Design review of a nanobody against Armadillo repeat-containing protein 8

The target, Armadillo repeat-containing protein 8 from Pyramimonas obovata (possibly a single domain of it): MQQNPIALQAPVEPLVKLLRTGDVEEKSYAARALRSLAGNPSEKVAIVRAGAVDPLLELLRTADAPGKAAAAGALGSLIGNNASRGIIARAGAVDPLTQLTRTGNTMGRACATKALVHLNAPHHVK

The starting nanobody (VHH): QVQLVESGGGLVQVGGSLRLSCVVSGSVSALLLMGWYRQAPGKRREMVADILWNGSTNYAGSVKGRFTISRDNAKKTSYLQMNNVKPEDTGVYYCRLLSERSYWGQGTQVTVSS

Structure prediction before any mutation:
């Protein structure tokens, strides 16, 4: 196969756009992709700056069980950055994550629990 | 206007090979996922294979090891190489592009005959 993939570029802006305007399945895909990109600390900052937090919280509140799990997973990956932790907490993540620990599917409960642990983790002062 | 055009479908004998192509025309904001789905008569449309912007692939269990998906971003094209086809591979094959929304092709028939 002689494909020269553009995949080495991080498609953060297109993913955040899809997260805002897609249907639930497309938003869930975008959330999972953003979670994967958020494994890189510099991508976490770019994802938050692109405005992903609010649409992820909307997905967390309104989606079906797989979509809520995808949203919780993405938020959890973003919270591991101290700057993002504050932004995500102020955006109102705690209540829907707490509810998901009780009402979610197996994946959603696991992701929500991890996200809440990250929100409560000790932070480093720069 | 964005259009996805499938080609390469047709009749193929059990154990044979077929290559499907899907070309994207028009302006899209990204090529996040290119994929192939299929629908047999009386069944729901199912994912066959997809490939992400980063080259990562995913396959339905029933086709893994027999089908290969690839993409050419410069040509905005995805390919599905179907090897060792079986009667259960018969159906209409649809290409999908996930960009700012999902785009779907009109479908191309694949018929596996003995």
């Amino acid at each position: 196969m002689q494909q020269n993939p553009i995949a080495l570029q991080a498609p953060v802006e297109p993913l955040v756009k899809l997260l805002r305007t897609g249907d639930v399945e497309e938003k869930s895909y975008a959330a999972r992709a953003l979670r994967s990109l958020a494994g890189n600390p510099s991508e976490k900052v770019a994802i938050v700056r692109a405005g992903a937090v609010d649409p992820l919280l909307e997905l967390l509140r309104t989606a079906d069980a797989p979509g809520k799990a995808a949203a919780a997973g993405a938020l959890g990956s973003l919270i591991g950055n101290n700057a993002s932790r504050g932004i995500i907490a102020r955006a109102g993540a705690v209540d829907p994550l707490t509810q998901l620990t009780r009402t979610g599917n197996t994946m959603g409960r696991a992701c929500a629990t991890k996200a809440l642990v990250h929100l409560n983790a000790p932070h480093h002062v720069k | 206007q964005v259009q996805l055009v499938e080609s390469g479908g047709g009749l193929v004998q059990v154990g044979g090979s077929l290559r499907l192509s899907c070309v994207v025309s028009g302006s899209v904001s990204a090529l996040l996922l290119m994929g192939w789905y299929r629908q047999a008569p009386g069944k729901r449309r199912e994912m066959v294979a997809d490939i992400l912007w980063n080259g990562s692939t995913n396959y339905a269990g029933s086709v893994k090891g027999r089908f290969t998906i690839s993409r050419d971003n410069a040509k905005k094209t995805s390919y599905l190489q179907m090897n060792n086809v079986k009667p259960e591979d018969t159906g209409v094959y649809y290409c999908r592009l996930l960009s700012e929304r999902s785009y779907w092709g009109q479908g191309t028939q694949v018929t596996v005959s003995s």

The site lay near the target's N-terminus, where Pro11 sat in a loop and Pro14, Leu15, Leu18, Tyr29, Ala33 and Leu37 formed a largely hydrophobic helical surface beside the acidic Glu25 and Glu26. The nanobody, numbered sequentially along its chain, met it with all three CDR loops. All structures here were model-generated, and every effect on binding was predicted from those interfaces rather than measured. Each step edited the working design, the best one so far.

Step 1 evaluated Leu33 to Phe, Ile51 to Val and Ser102 to Asp, and the result was a looser predicted binder than the starting design. Leu33 in CDR1 had rested on the target's Tyr29, Ser102 in CDR3 had hydrogen bonded to the target's Glu26, and Ile51 in CDR2 had made no lasting contact. The variant could not be placed reliably on the target. An aspartate beside Glu26 may have been repelled, but the three edits could not be separated.

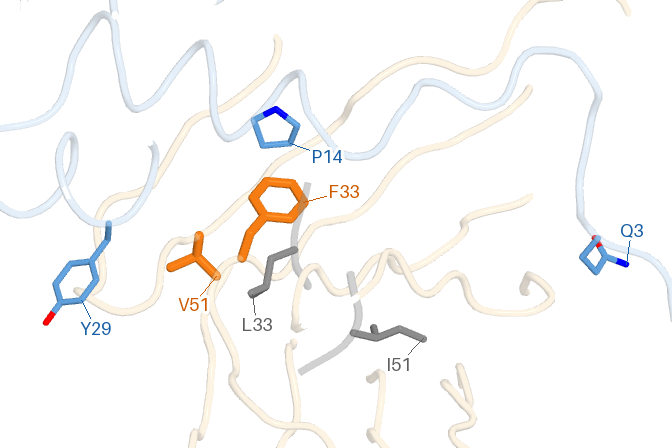
Leu33 to Phe and Ile51 to Val near the target's Gln3, Pro14 and Tyr29, with old side chains gray, new ones orange and target residues blue. In every panel, a dashed line is a polar contact in that particular model; the text goes by what most predictions agree on, which may be fewer bonds.

Step 2 assessed Leu98 to Tyr, and predicted binding was weaker than that of the working design. Leu98 in CDR3 had lain against the target's Leu18, Glu26 and Tyr29. Tyrosine offered a larger surface and a hydroxyl, but with the rest of the nanobody unchanged it gave no dependable binding geometry.

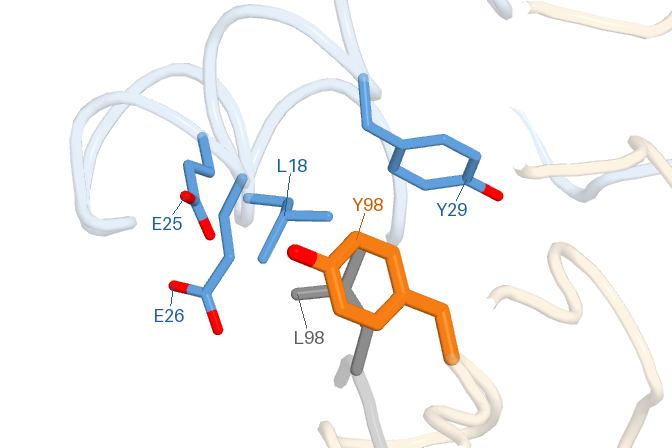
Leu98 to Tyr with the target's Leu18, Glu25, Glu26 and Tyr29.

In step 3, with Leu32 changed to Phe, predicted binding worsened. This CDR1 leucine had nestled among the target's Pro11, Pro14 and Leu15, and the variant's placement was uncertain. Since phenylalanine is also hydrophobic, the patch probably selected for shape as well as nonpolar character.

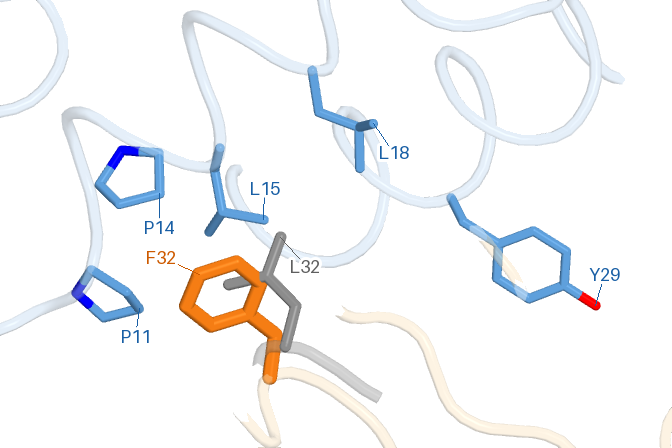
Leu32 to Phe with the target's Pro11, Pro14, Leu15, Leu18 and Tyr29.

Step 4 evaluated Asn54 to Leu, giving a nanobody predicted to bind about as tightly as the working design. Neither side chain at this CDR2 position stayed in contact with the target, so the added hydrophobic surface apparently had nothing to bury itself against. The edit was not kept.

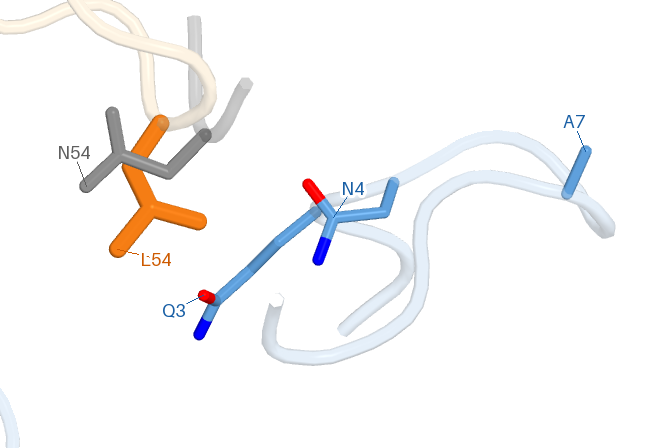
Asn54 to Leu near the target's Gln3, Asn4 and Ala7.

Step 5 assessed Leu52 to Ile, Glu100 to Asn and Arg101 to Leu, and modelled binding was weaker. Leu52 in CDR2 had leaned on the target's Tyr29. In CDR3, Glu100 had only grazed the target's Lys17 and Leu18, and Arg101 its Leu18 and Glu26. No clear arrangement emerged for the variant. Losing two charges near oppositely charged target residues may have mattered, as may the different branching of isoleucine.

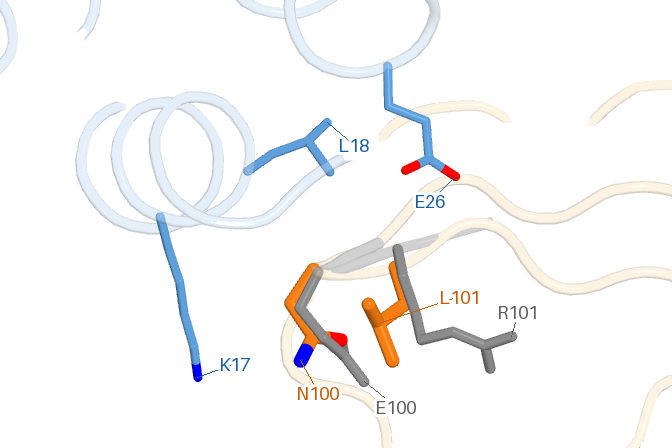
Glu100 to Asn and Arg101 to Leu, overlaid on the working design's pose, with the target's Lys17, Leu18 and Glu26.

In step 6, Leu33 became Trp, and predicted binding declined. Leucine's contact with the target's Tyr29 gave way to an unresolved interface. Tryptophan could in principle stack on tyrosine, but this result, together with the phenylalanine in step 1, suggested that position 33 had little room for a ring.

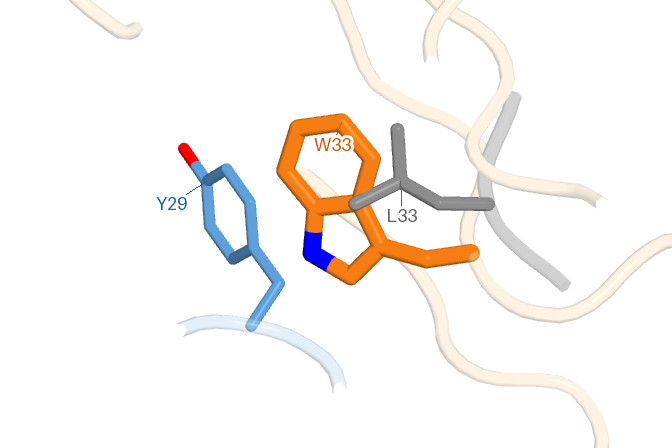
Leu33 to Trp with the target's Tyr29.

Step 7 evaluated Asn54 to Ile, which made a looser predicted binder. Asn54 had no persistent partner on the target, yet the variant could not be positioned with confidence. The contacts did not explain this. Because leucine had been tolerated, one possibility was that isoleucine's branching next to the backbone strained the loop.

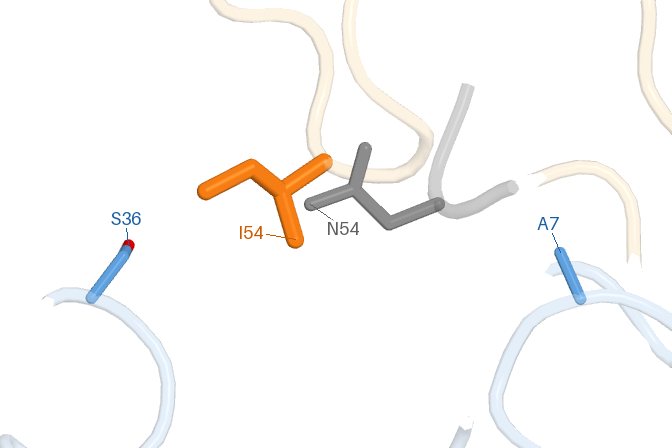
Asn54 to Ile near the target's Ala7 and Ser36.

Step 8 assessed Ser29 to Arg, Leu98 to Ile and Ser102 to Asp, and binding was predicted to be weaker. Ser29 in CDR1 had made no regular contact, whereas Leu98 and Ser102 had both engaged the target's Glu26. The variant had no well-defined placement. As in step 1, an acid beside Glu26 was a plausible liability, though again it was not tested alone.

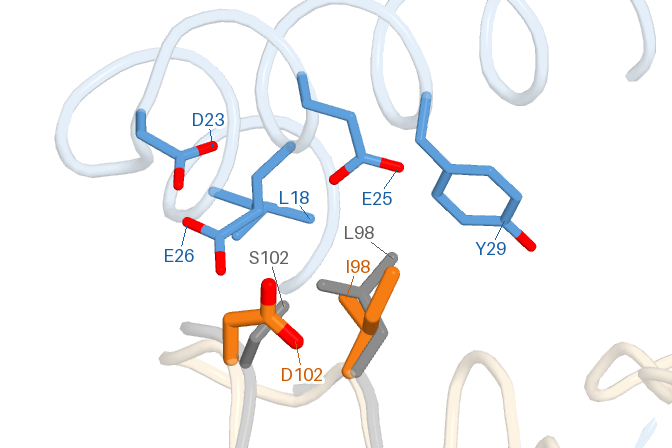
Leu98 to Ile and Ser102 to Asp, overlaid on the working design's pose, with the target's Leu18, Asp23, Glu25, Glu26 and Tyr29.

In step 9, with Ser102 changed to His, computed binding worsened. Serine had held the target's Glu26 through side-chain and backbone hydrogen bonding, and histidine gave no trustworthy interface. Histidine can also donate a hydrogen bond, so the position probably depended on serine's small size and short reach.

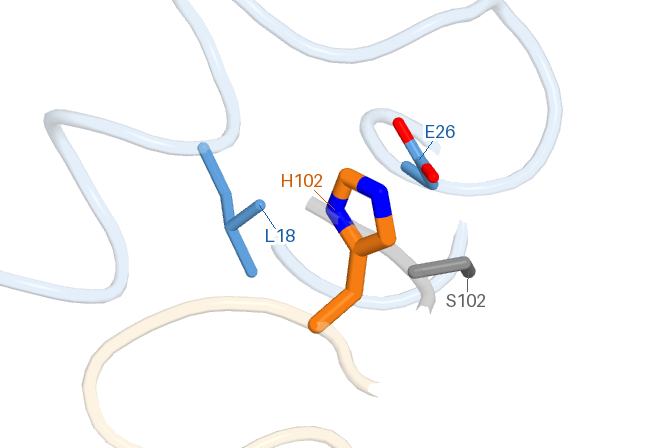
Ser102 to His with the target's Leu18 and Glu26.

Step 10 evaluated Leu32 to Met, Leu52 to Asp and Glu100 to Asn, and the nanobody was predicted to bind more loosely. These edits put a flexible chain at the target's Pro11, Pro14 and Leu15, set a short acid beside its Tyr29, and removed a charge near its Lys17. The variant's position was left in doubt, and any of the three could have been responsible.

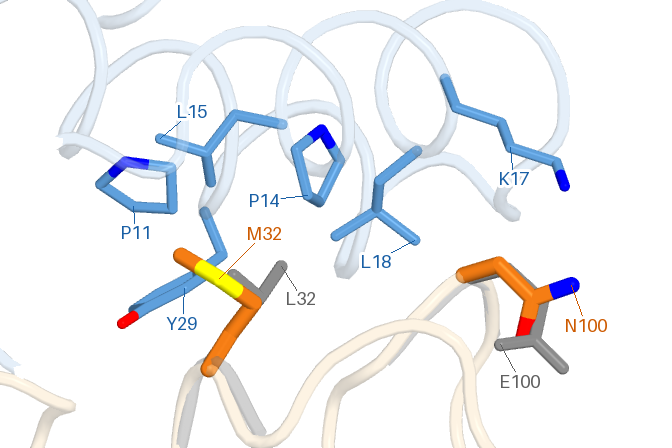
Leu32 to Met and Glu100 to Asn, overlaid on the working design's pose, with the target's Pro11, Pro14, Leu15, Lys17, Leu18 and Tyr29.

Step 11 assessed Glu100 to Gly, and expected binding was weaker. Glu100 had merely brushed the target's Lys17 and Leu18, yet without it no reliable complex was modelled. Glycine may have made CDR3 too flexible. Lost attraction to Lys17 was another possibility, and would also fit the two asparagine variants.

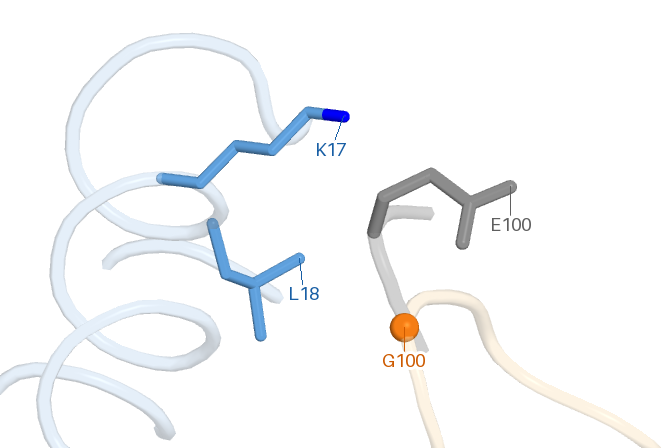
Glu100 to Gly with the target's Lys17 and Leu18.

In step 12, Asn54 became Phe, and predicted binding fell. There had been no stable contact to lose, and the variant's orientation was uncertain, so the contacts offered no explanation. None of the three hydrophobic replacements at this position had helped.

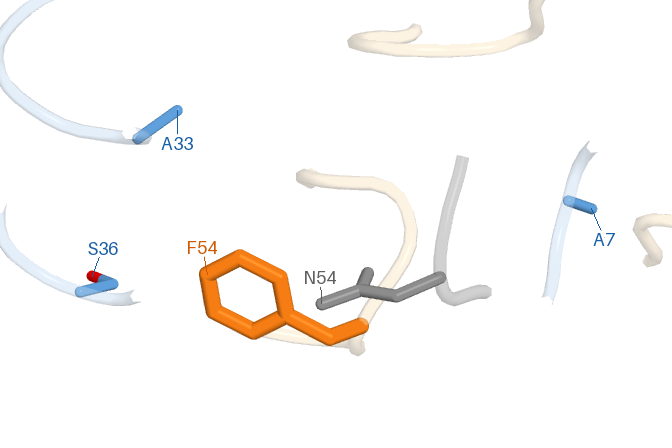
Asn54 to Phe near the target's Ala7, Ala33 and Ser36.

Step 13 evaluated Trp53 to Met, Gly55 to Trp and Arg96 to Asn, producing a looser predicted binder. Trp53 in CDR2 had covered the target's Ala7, Ala33 and Leu37, Arg96 in CDR3 had formed a salt bridge with its Glu25, and Gly55 had kept no contact. The variant found no convincing fit. Removing a broad hydrophobic ring and a charge pair was probably costly, and bulk in place of glycine may also have distorted CDR2.

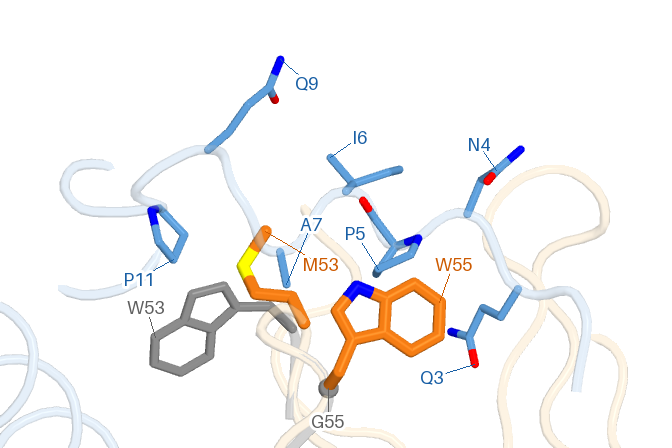
Trp53 to Met and Gly55 to Trp, overlaid on the working design's pose, with the target's Gln3 to Ala7, Gln9 and Pro11.

Step 14 assessed Leu33 to Lys, Asn54 to Asp and Leu98 to Tyr, and predicted binding was far stronger than that of the working design. The nanobody shifted on the target. Tyr98 retained the leucine's contacts with the target's Leu18, Glu26 and Tyr29, and also reached Glu25 and hydrogen bonded to it. Lys33 still lay against Tyr29, as the long hydrocarbon stem of lysine allows, and Asp54 gained a backbone hydrogen bond with the target's Asn4. Elsewhere, the nanobody's Ser29 gained a hydrogen bond to the target's Lys17, and Glu100 a backbone hydrogen bond with its Thr21.

Since Tyr98 alone had lowered predicted binding in step 2, the gain evidently required one or both of the other edits, perhaps through the shift in position. All three were carried into the new working design.

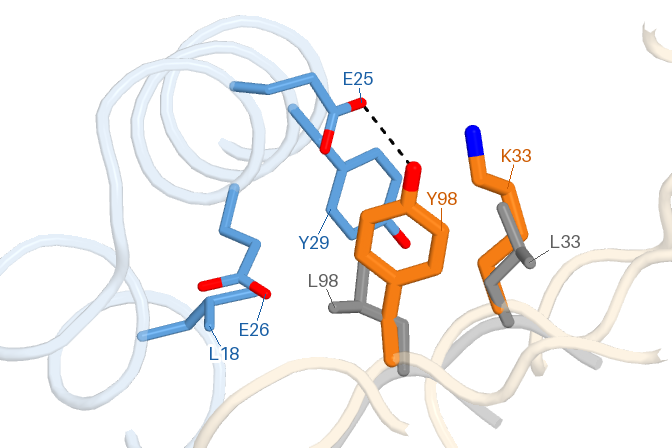
Leu98 to Tyr and Leu33 to Lys with the target's Leu18, Glu25, Glu26 and Tyr29.

In step 15, with Leu32 changed to Tyr, Arg96 to Gln and Ser102 to Thr, predicted binding worsened greatly against the new working design. Leu32 had been touching the target's Tyr29 as well as Pro11, Pro14 and Leu15, Arg96 had paired with Glu25, and Ser102 had hydrogen bonded to Glu26. The variant could not be reliably placed. Glutamine could not form a salt bridge, and the other two edits added bulk where earlier replacements had fared poorly, so each was a possible cause.

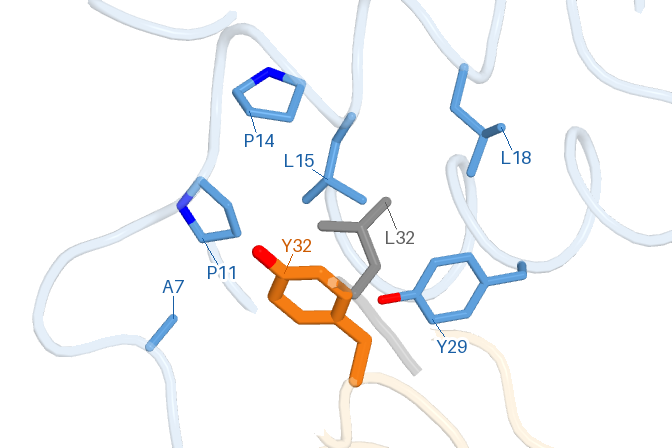
Leu32 to Tyr with the target's Ala7, Pro11, Pro14, Leu15, Leu18 and Tyr29.

Step 16 evaluated Lys33 to Arg, Asp54 to Asn and Tyr98 to Phe, and the result was a far looser predicted binder. The nanobody moved on the target. Arg33 stayed against the target's Tyr29, but Asn54 lost the bond with Asn4 and only skimmed Gln3 and Ser36. Phe98, lacking the hydroxyl, lost Glu25 and also Leu18, keeping Glu26 and Tyr29. The nanobody's Ser29 lost its hydrogen bond to Lys17, and Glu100 and Ser102 lost their backbone bonds with Thr21 and Glu26. Three conservative-looking edits had together undone much of the polar network.

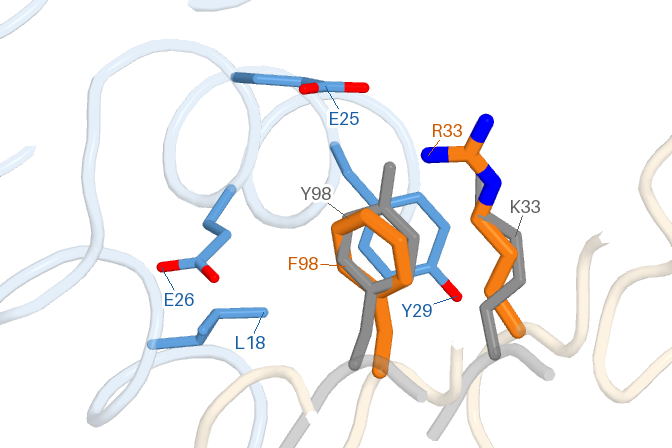
Tyr98 to Phe and Lys33 to Arg with the target's Leu18, Glu25, Glu26 and Tyr29.

Step 17 assessed Lys33 to Arg, Trp53 to Phe and Tyr98 to Phe, and modelled binding was far weaker. Arg33 kept the target's Tyr29 and added a salt bridge to Glu25, while Phe98 touched only Leu18 and Glu26. Trp53 had rested on the target's Pro11 and shared a backbone hydrogen bond with Asn4, whereas Phe53 touched Pro11 and Leu37 without that bond. Leu32 gained a backbone hydrogen bond with Tyr29 and Leu52 settled against it, but Ser29 and Glu100 again lost their bonds to Lys17 and Thr21.

The new salt bridge therefore did not make up for the losses. The missing Tyr98 hydroxyl was a plausible common cause in steps 16 and 17, although both variants also carried Arg33.

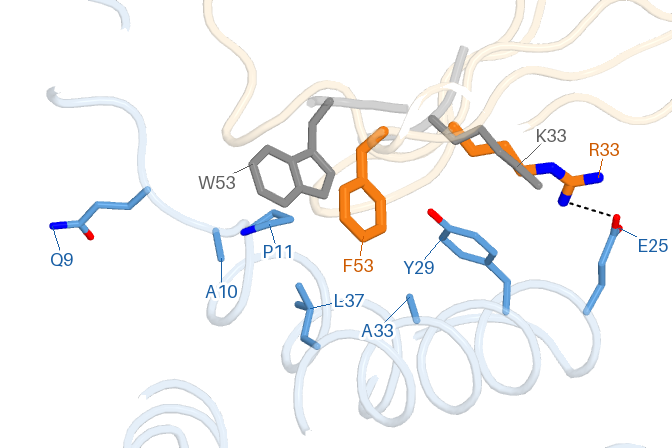
Trp53 to Phe and Lys33 to Arg with the target's Pro11, Glu25, Tyr29, Ala33 and Leu37.

In step 18, with Leu52 changed to Gln, predicted binding improved greatly. In the working design, Leu52 had made only glancing contact with the target's Tyr29. Glutamine both lay against that tyrosine and hydrogen bonded to it, and Lys33 gained a backbone hydrogen bond with the same residue, although the nanobody's Ser29 lost its bond to Lys17. A neutral amide on a longer side chain seemed to suit a partner that is both aromatic and polar. This single edit accounted for the gain and was kept.

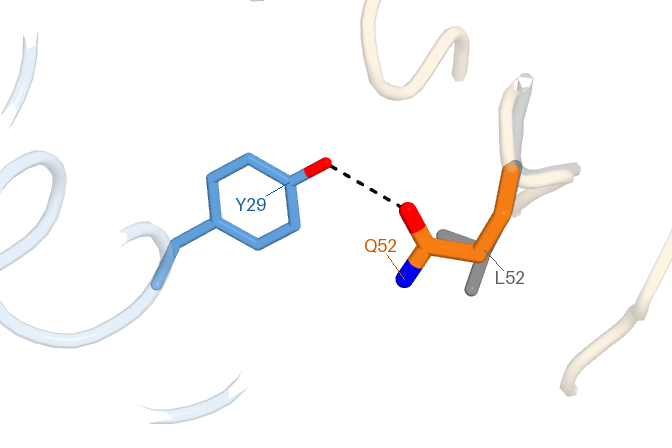
Leu52 to Gln with the target's Tyr29.

The best design overall carried Leu33 to Lys, Leu52 to Gln, Asn54 to Asp and Leu98 to Tyr. It had a confidently modelled interface and was predicted to bind far better than the starting nanobody.

Its sequence: QVQLVESGGGLVQVGGSLRLSCVVSGSVSALLKMGWYRQAPGKRREMVADIQWDGSTNYAGSVKGRFTISRDNAKKTSYLQMNNVKPEDTGVYYCRLYSERSYWGQGTQVTVSS

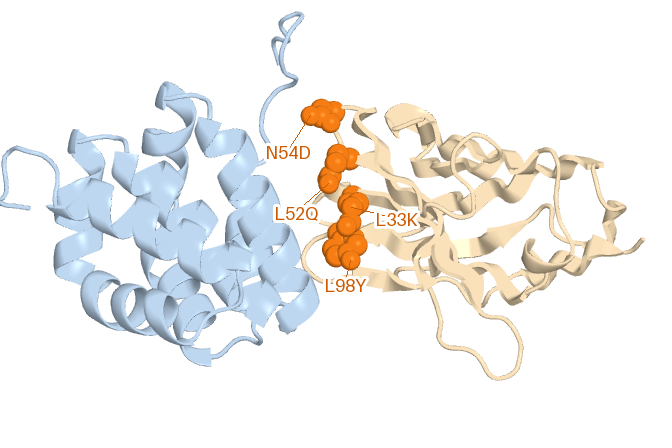
The whole final complex, with the target pale blue, the nanobody pale orange and the side chains that differ from the start as orange spheres.

On the hydrophobic side of the site, the predictions favored keeping the nanobody's Ala30 against the target's Pro14, Leu32 among Pro11, Pro14 and Leu15, and the broad ring of Trp53 over Pro11, Leu15, Ala33 and Leu37. Around the target's Tyr29, they favored long side chains able both to pack and to make polar contacts, namely Gln52 and Lys33. At the acidic Glu25 and Glu26, they favored the positive Arg96 for salt bridges to both, Tyr98 with its hydroxyl on Glu25, and the small Ser102 bonded to Glu26. Glu100 held the edge at the target's Lys17 and Thr21. Tyr98 was favored only in the company of Lys33 and Asp54, so those three are best kept together, even though Asp54 was not among the final contacts.

The clearest predicted liabilities, each tested alone, were phenylalanine at position 32, tryptophan at 33, isoleucine or phenylalanine at 54, glycine at 100 and histidine at 102. On the weaker evidence of combined edits, the predictions also argued against an acid at 102, a neutral residue at 96, a smaller side chain at 53, and pairing arginine at 33 with phenylalanine at 98.